The target is the dinitrogenase iron-molybdenum cofactor biosynthesis domain-containing protein from Candidatus Methanomassiliicoccus intestinalis: MKLCVSAEDPELESLVAEEFGHADYFIIYDSETREWNAYPNEATISAEGSGIMAAEQVVKLGPEVVLTGFVGPHGKKILEDAGIKLVFDEDGTVRSSIDRWLKKQ

The starting binder is a nanobody, numbered here sequentially along the chain: QVQLVESGGGLVQAGGSLRLSCAASGADLSDFFMTWFRQAPGKEREFVAAVGPDASDTTYLPSVKGRFTISRDNAKNTVYLQMSSLKPEDTAVYYCGGLPLGAEDYPVVEFYWGQGTQVTVSS

Co-folded model of the target and the binder:
């Protein structure tokens, strides 16, 4: 399964970013291989613009699930229209958020 | 080494049109997520448009939708922004950006930026 976590820094020990559209990185994690990459989010603009760009970028990366604190309405629509599952109110480290969610599956 | 170079900016009257170009060297853009951003003096950089590797897969800032068209020509390794019905509030430096979606650097993928081209819309 391919997961996306909004992150403050580019490592699994980084904190989950609360706001999806303003995350500094998106960590793409494959739960089968345990391989991952960090993709920069260069959108440092208003929530409307950043949420759209961030969501479109994440859709292209092809995750099945997004783990984040919250996501703005435009980003949420884009992600949901692409069939991506959204998991809100995640915090702690990227690794801990991934582990917590995978244990529930 | 990936370089993005914007061109096509200039001075235009309100209601006019411009086509911006973003030419790449050092990489094949065919697997890139490509973007246009803009920044007016004293304002934050603002997302304008994006296109994925599939040229039909486009996204726009709502205030430019219907007026601007992003496109790509992979044979020329170039991305375009066709701007029409230009307004004074479209005045900004326009930046091309690119993110490789395929073969990326480990573990952190690099986002590439051009140096920008000025667009000025007079009333």
């Amino acid at each position: 399964m391919k997961l996306c976590v909004s992150a403050e820094d580019p490592e699994l020990e980084s904190l989950v970013a609360e706001e999806f559209g303003h995350a500094d990185y998106f960590i793409i994690y494959d739960s089968e291989t345990r391989e991952w990459n960090a993709y920069p989010n260069e959108a440092t603009i208003s929530a409307e613009g950043s949420g759209i760009m961030a969501a479109e970028q994440v859709v292209k990366l092809g995750p099945e699930v997004v783990l984040t604190g919250f996501v703005g309405p435009h980003g949420k629509k884009i992600l949901e229209d692409a069939g991506i599952k959204l998991v809100f109110d995640e915090d702690g480290t990227v690794r801990s958020s991934i582990d917590r969610w995978l244990k529930k599956q | 080494q990936v370089q993005l170079v914007e061109s096509g900016g200039g001075l235009v009257q309100a209601g006019g049109s411009l086509r911006l170009s973003c030419a790449a060297s050092g990489a094949d853009l065919s697997d890139f997520f490509m973007t246009w951003f803009r920044q007016a003096p004293g304002k934050e950089r603002e997302f304008v448009a994006a296109v994925g590797p599939d040229a039909s897969d486009t996204t726009y800032l709502p205030s430019v939708k219907g007026r601007f068209t992003i496109s790509r020509d992979n044979a020329k390794n170039t991305v375009y922004l066709q701007m029409s019905s230009l307004k004074p509030e479209d005045t900004a430096v326009y930046y091309c950006g690119g993110l490789p979606l395929g073969a990326e650097d480990y573990p952190v993928v690099e986002f590439y930026w051009g140096q920008g081209t000025q667009v000025t819309v007079s009333s």

Every structure and every verdict on binding below comes out of computer prediction; nothing has been measured at the bench.

### L99Y/V109I

What happens when two greasy residues of CDR3, the nanobody's longest binding loop, are both enlarged, leucine to tyrosine at 99 and valine to isoleucine at 109? The pair makes a poorer predicted binder, so the starting design remains the baseline. There, L99 rests on the target's Y39, P40 and Q57, while V109 packs against Y39 and pairs backbone to backbone with A38. With both mutations, the model no longer settles on a way of docking. Tyrosine is much bulkier than leucine and may need room that this arrangement lacks, though the pair doesn't show which mutation does the harm.

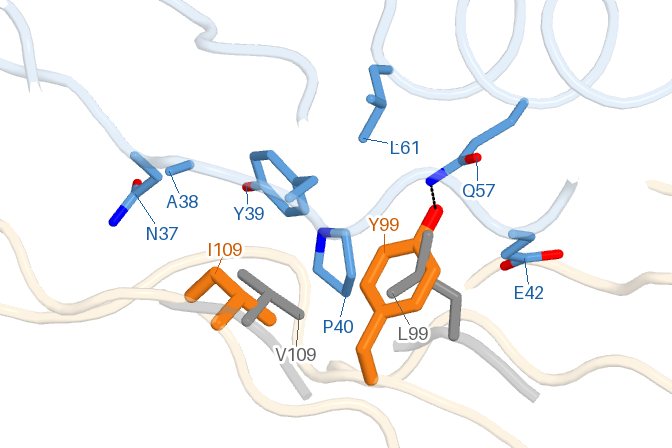
L99Y and V109I in orange over the old gray side chains, with the target's N37, A38, Y39, P40, E42, Q57 and L61 in blue. Only one of the repeated predictions is pictured each time, with dashes for its possible hydrogen bonds; a bond that most other predictions lack is treated as absent in the text.

### P107L/V108D/V109R

How does the same loop take a leucine for proline at 107, with an aspartate and an arginine replacing the valines at 108 and 109? Predicted binding is greatly reduced, and the baseline stands. In it, P107 packs on the target's W36 and shares a backbone hydrogen bond with A38, V108 leans on P10, and V109 covers Y39. None of these contacts can be placed reliably in the triple mutant. A likely reason is that two charged side chains now sit where two greasy ones met largely uncharged surface, but the three changes can't be told apart.

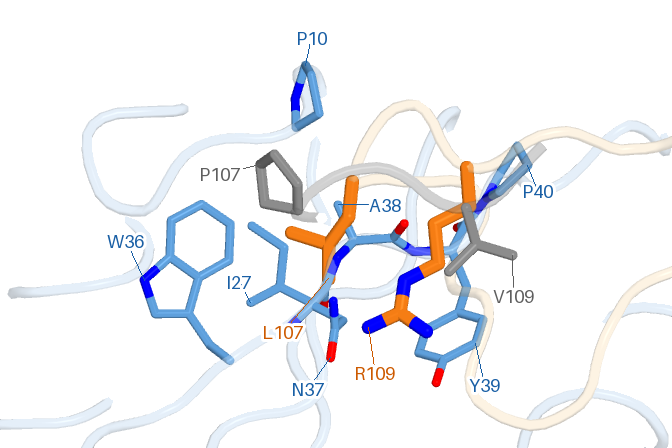
P107L and V109R laid onto the earlier design's pose, near the target's P10, W36, N37, A38, Y39 and P40.

### L99V

Leucine and valine are both greasy, so does it matter if L99 in CDR3 is trimmed to valine? This single mutation is predicted to diminish binding severely, and L99 stays in the baseline. Leucine reaches the target's Y39, P40 and Q57; with valine, the docking becomes too uncertain to assign any contact. Valine is shorter, so it probably fills this spot less well. Since nothing else changes, the loss belongs to this mutation.

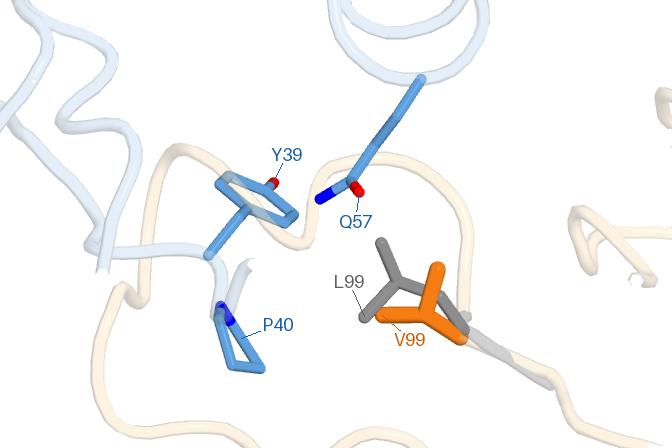
L99V laid onto the earlier design's pose, with the target's Y39, P40 and Q57.

### P107Y

P107 in CDR3 lies against a tryptophan of the target, W36. What does a tyrosine do there instead? It is expected to help: the design is a better predicted binder, and P107Y enters the baseline. The kinds of contact don't change, since residue 107 still packs on W36 and still shares its backbone hydrogen bond with A38. The gain may come from the aromatic ring, which offers tryptophan a broader greasy face than proline does.

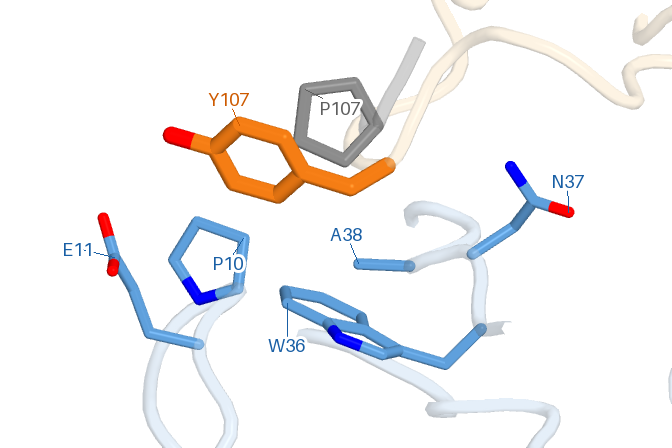
P107Y beside the target's W36, N37 and A38, with P10 and E11 nearby.

### A103V/Y107N/V109I

Now the baseline carries Y107. What if it becomes asparagine, while A103 and V109, also in CDR3, grow to valine and isoleucine? The combination is predicted to destabilize the complex badly, and it is set aside. In the baseline, the backbone of A103 hydrogen-bonds to the target's N37, Y107 packs on W36, and V109 packs on Y39; both 107 and 109 also pair with A38 through their backbones. The variant has no dependable docking, so these contacts can't be followed. They don't reveal which of the three changes is to blame.

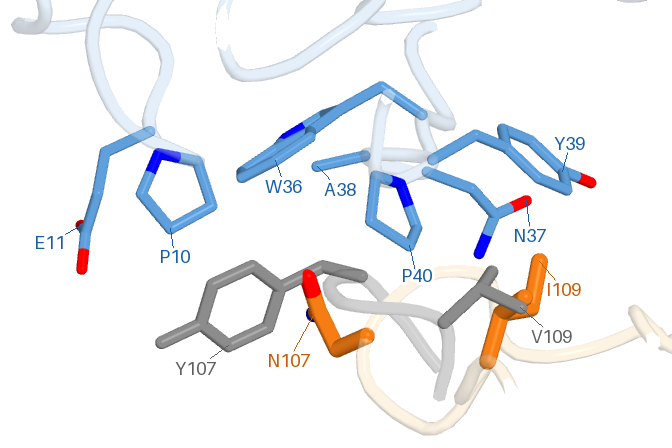
Y107N and V109I laid onto the earlier design's pose, near the target's W36, N37, A38, Y39 and P40.

### P100D/Y106I/V109R

Can CDR3 accept an aspartate at 100, an isoleucine at 106 and an arginine at 109, all at once? Predicted binding falls a long way, and the baseline keeps P100, Y106 and V109. Of the three, P100 only grazes the target's Y39, Y106 hydrogen-bonds to N37 through its backbone, and V109 is the most engaged, covering Y39 and pairing with A38. The mutant gives no docking firm enough to read. The arginine is a plausible culprit, because it brings charge to a spot where valine makes greasy contact, but no single mutation is isolated.

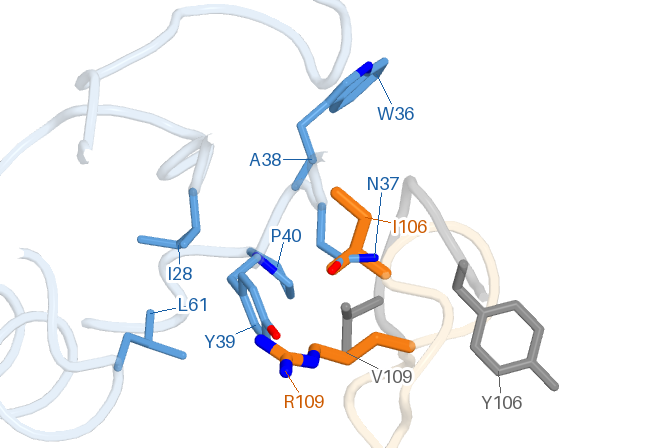
Y106I and V109R laid onto the earlier design's pose, with the target's N37, A38, Y39, P40 and L61 among the residues drawn.

### T35H/L99Y/Y107N

What do three more polar side chains do together: histidine for threonine at 35 in CDR1, tyrosine for leucine at 99, and asparagine for tyrosine at 107? The design is a far better predicted binder, and all three mutations join the baseline.

T35 hardly met the target, at M53; H35 packs on E42 and hydrogen-bonds to it. Y99 keeps its contact with Y39, gives up P40, and gains hydrogen bonds to E42 and Q57. N107 still packs on W36 and pairs with A38, while its side chain now bonds to the backbone of W36 and its own backbone to N37. The whole nanobody also shifts on the target: D57 in CDR2 forms a salt bridge with K60, and T59 trades E56 for a hydrogen bond to K60. A few contacts go, including that of F33 with Q57.

The new polar groups probably suit a polar, acidic patch around E42, but the credit belongs to the trio.

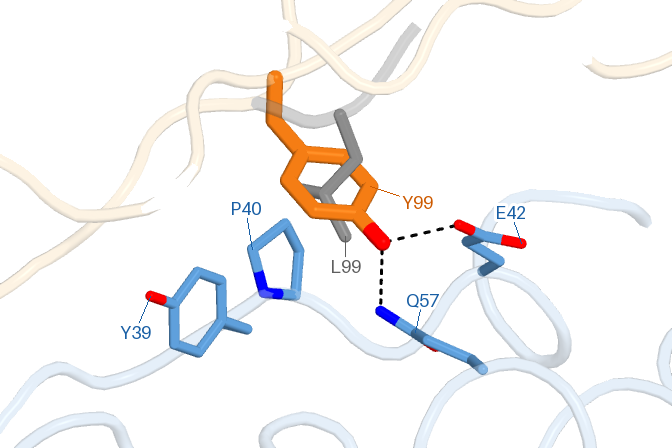
L99Y beside the target's Y39, P40, E42 and Q57.

### N107A/V108D

With N107 now in the baseline, how much rides on its side chain, and on the valine beside it? Changing them to alanine and aspartate is expected to hurt binding greatly, and neither is kept. N107 reaches the backbone of the target's W36 with its side chain and bonds to N37 and A38 with its backbone; V108 packs on P10. In the double mutant, the predicted docking falls into doubt. Alanine has no polar group to replace asparagine's side-chain hydrogen bond, which may explain part of the loss, though the aspartate could be just as responsible.

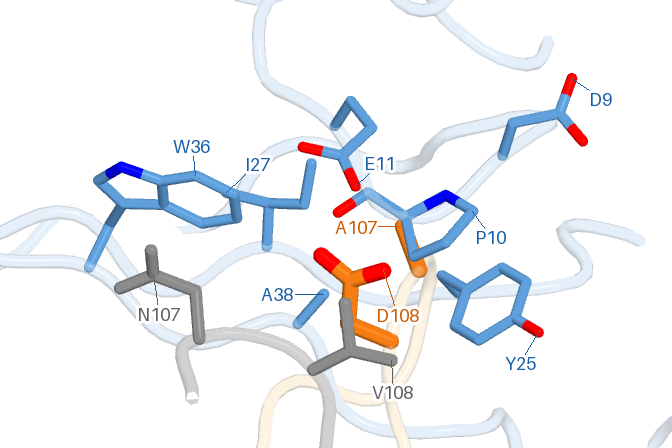
N107A and V108D laid onto the earlier design's pose, with the target's P10, E11, W36 and A38 among the residues drawn.

### V108I/F111L

Suppose the changes stay greasy: isoleucine for V108, and leucine for F111 near the end of CDR3. Is greasiness enough? Not by this prediction, which has the complex strongly destabilized, so the baseline is unchanged. V108 packs on the target's P10, and F111 on P40 and I45, but the variant can't be docked with any assurance. Leucine lacks the broad, flat ring of phenylalanine, a possible cause, yet the isoleucine is never separated from it.

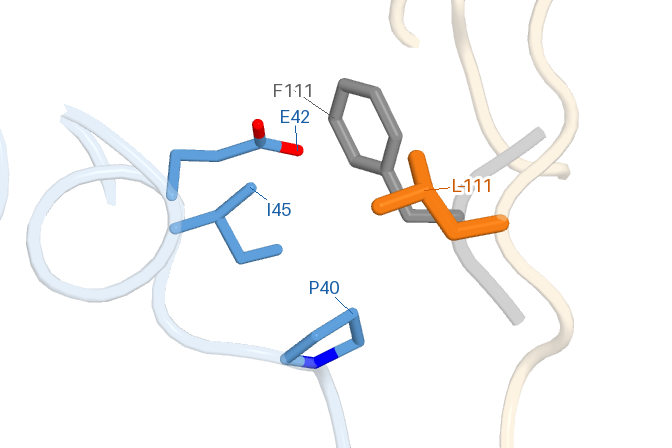
F111L beside the target's P40, E42 and I45.

### L101G

L101, in the middle of CDR3, only brushes the target's Y39 and L61. Is its side chain dispensable? Swapped for glycine, it gives a poorer predicted binder, and L101 stays. The loop makes a small trade: the backbone of residue 101 picks up a hydrogen bond to Y39, while that of its neighbor G102 loses one. The tally of bonds is therefore even, and what has gone is the greasy side chain, along with some of the loop's stiffness, since glycine is the most flexible residue. That may account for the drop.

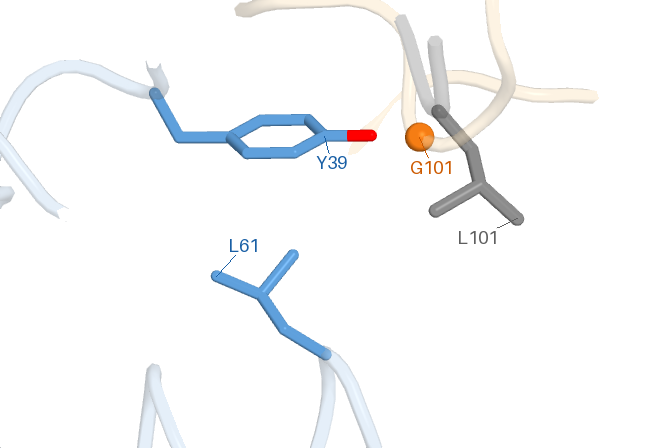
L101G beside the target's Y39 and L61.

### L101E/F111Y

What if L101 becomes a glutamate, and F111 gains a hydroxyl group by becoming tyrosine? Together they are predicted to diminish binding by a wide margin, and the baseline holds. Y111 still packs on the target's P40 and I45, just as F111 does, while E101 grazes Y39 and no longer touches L61. The acid is a poor match for greasy L61, which may matter here, but the loss can't be divided between the two mutations.

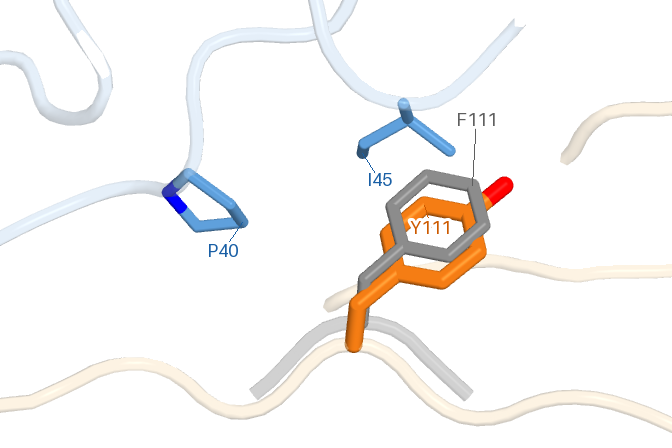
F111Y beside the target's P40 and I45.

### T59G/L101T/N107M

How does the interface respond when T59 in CDR2 becomes glycine, L101 threonine and N107 methionine? Predicted binding is sharply reduced, and none of the three is carried forward. The baseline has T59 hydrogen-bonded to the target's K60, L101 lightly touching Y39 and L61, and N107 held to W36, N37 and A38. The mutant's docking is too unsure to show what survives. Glycine has no side chain to bond with K60, so that link at least is probably gone; how much it weighs beside the other two changes is unknown.

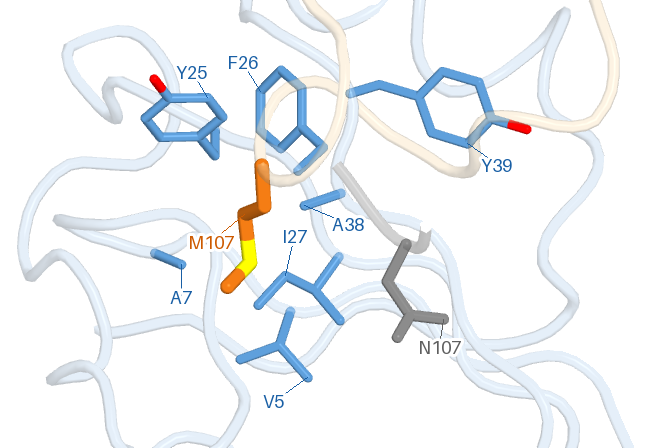
N107M laid onto the earlier design's pose, with the target's A38 and Y39 among the residues drawn.

### E104K/V109I

Here CDR3 has a charge reversed, glutamate to lysine at 104, and a valine lengthened to isoleucine at 109. Does either register? As a pair they are predicted to boost binding, and both enter the baseline. Yet the contacts hardly explain it. Residue 104 has no lasting contact with the target before or after. Residue 109 packs on N37, A38, Y39 and P40 and pairs with the backbone of A38 in both designs. Isoleucine's extra carbon may fill the same greasy spot slightly better, but the credit can't be split.

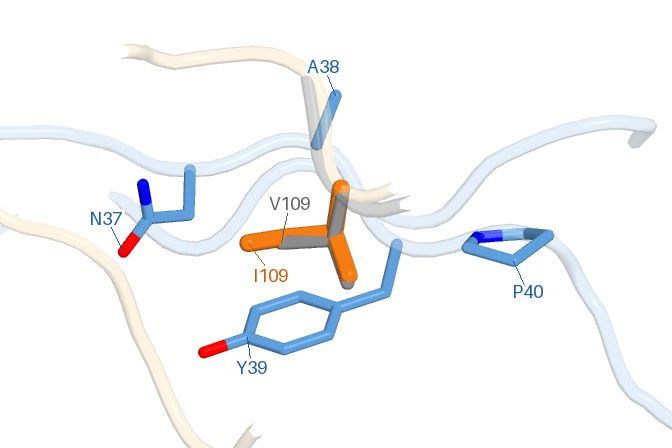
V109I beside the target's N37, A38, Y39 and P40.

### F111M

Methionine is greasy and about as long as phenylalanine, but has no ring. Can it stand in for F111? It is expected to hurt, and F111 stays in the baseline. M111 still packs on the target's P40 and I45, while nearby I109 loses its contact with P40. A flexible chain probably covers this patch less firmly than a rigid aromatic ring. This time the mutation stands alone, so the loss is its own.

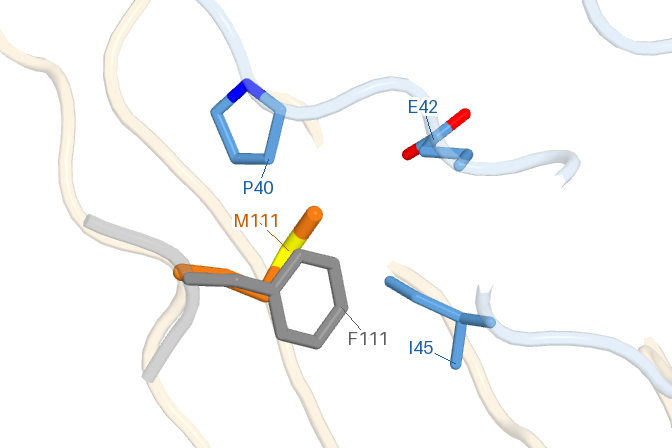
F111M beside the target's P40, E42 and I45.

### N107I

What does a purely greasy side chain do at 107, where the baseline has asparagine? The design is a much poorer predicted binder, and N107 is retained. Asparagine packs on the target's W36, while its backbone bonds to N37 and A38. Isoleucine merely skims all three, and both backbone bonds disappear. The nanobody shifts as well, and F33 lets go of L61. Isoleucine lacks asparagine's polar group, which seems to suit this stretch of strand.

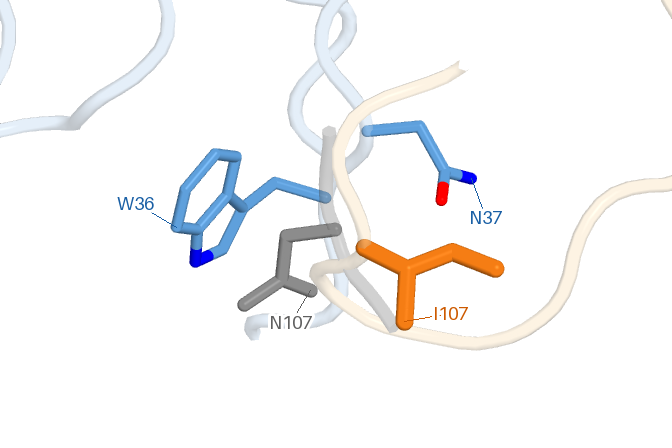
N107I beside the target's W36 and N37.

### A103Y/N107V

Could a smaller greasy residue, valine, serve at 107 if A103 becomes tyrosine at the same time? The pair is predicted to destabilize the complex heavily, and the baseline is kept. Y103 preserves the backbone hydrogen bond to the target's N37. V107 still packs on W36 and pairs with A38, but its own backbone bond to N37 is missing. That lost bond may contribute, though it looks small beside so large a drop, and the bulky tyrosine may matter too.

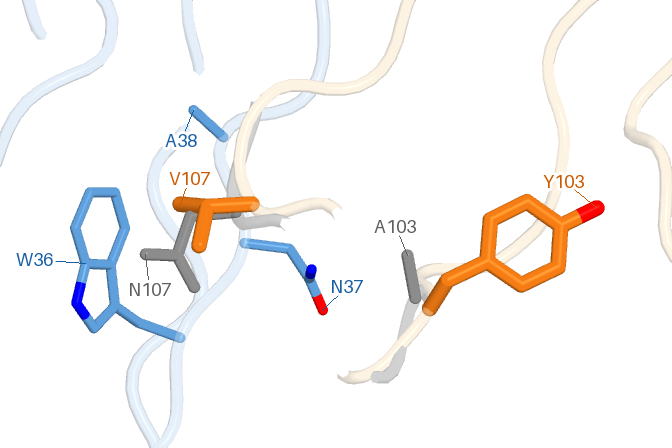
A103Y and N107V beside the target's W36, N37 and A38.

### H35R

H35 in CDR1 bonds to an acid on the target, E42. Would arginine, with its full positive charge, do the job too? Predicted binding drops steeply, and H35 remains. Histidine both packs on E42 and hydrogen-bonds to it; with arginine, no docking can be trusted. Opposite charges ought to attract, so charge alone doesn't account for this. Arginine is longer and bulkier than histidine, and may simply not fit.

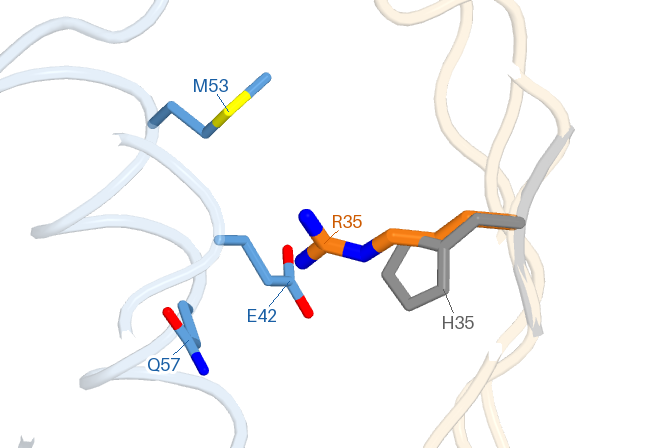
H35R laid onto the earlier design's pose, near the target's E42, M53 and Q57.

### P100I

P100 sits beside Y99 in CDR3 and barely meets the target, at Y39. Is it free to become isoleucine? The mutation is expected to hurt badly, and the proline is kept. So slight a contact can't explain so large an effect, and the variant's docking is too uncertain to help. Proline is unusually rigid, so the loop may depend on it to hold its shape.

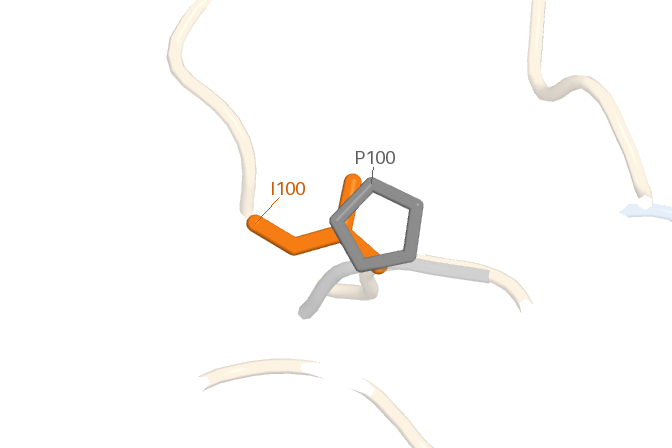
P100I laid onto the earlier design's pose, with no target residue close enough to be drawn.

### F33R/F111L

What if two of the binder's aromatic residues go together, F33 in CDR1 to arginine and F111 in CDR3 to leucine? The result is a far poorer predicted binder, and the baseline stands. F33 packs on the target's K60 and L61, and F111 on P40 and I45; the double mutant loses any clear docking. Arginine would bring a positive charge up to K60, which is also positive, a likely source of trouble, though F111L may share in it.

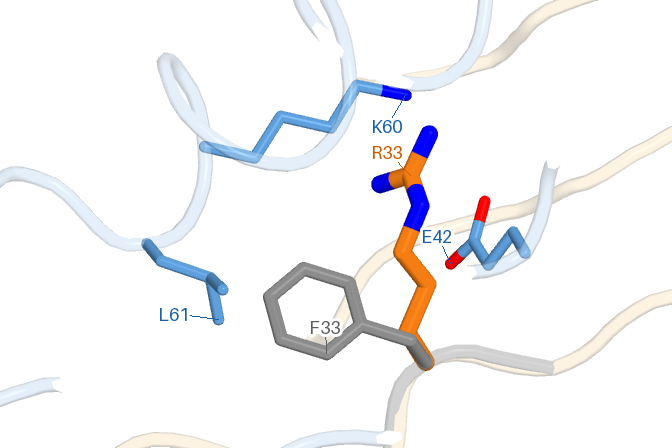
F33R laid onto the earlier design's pose, near the target's E42, K60 and L61.

### What this target wants from a binder

The best design overall is the baseline reached with E104K/V109I. It differs from the start by T35H, L99Y, E104K, P107N and V109I, and is a far better predicted binder: QVQLVESGGGLVQAGGSLRLSCAASGADLSDFFMHWFRQAPGKEREFVAAVGPDASDTTYLPSVKGRFTISRDNAKNTVYLQMSSLKPEDTAVYYCGGYPLGAKDYNVIEFYWGQGTQVTVSS

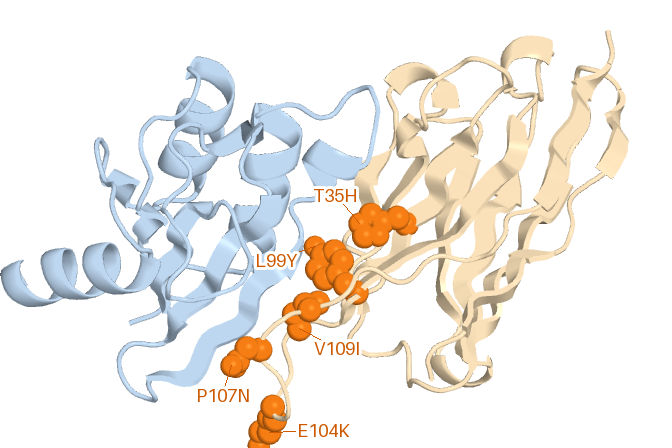
The whole predicted complex, target in pale blue and nanobody in pale orange, with the side chains that differ from the start as orange spheres.

The predictions favor a CDR3 that lies along the target's strand from W36 to P40, holding it with backbone hydrogen bonds. At 107 they favor asparagine: alanine, methionine, isoleucine and valine all fare much worse in its place, though only isoleucine is tried alone. At 109 a branched, greasy residue suits the strand, and both combinations that put arginine there do badly. V108 is best left as it is, since every combination that changes it loses.

Around E42, the favored partners are H35 and Y99, which can both pack and hydrogen-bond. Their gain arrives together with N107, so their separate shares are unknown. Arginine at 35 and valine at 99 are each harmful alone, and tyrosine at 99 does not help in every setting.

Greasy contacts frame this center. F111 should keep its aromatic ring over P40 and I45, as methionine alone is worse. F33 belongs against K60 and L61, though its only replacement comes paired with another change. Near K60, D57 offers an opposite charge and T59 a hydrogen bond.

Finally, light contact does not mean freedom to change. P100 and L101 hardly touch the target, yet isoleucine at 100 and glycine at 101 each reduce predicted binding. What to avoid, then, is charge against the greasy strand, trimmed or ringless side chains where the larger ones pack, and careless changes to the residues that may shape the loop.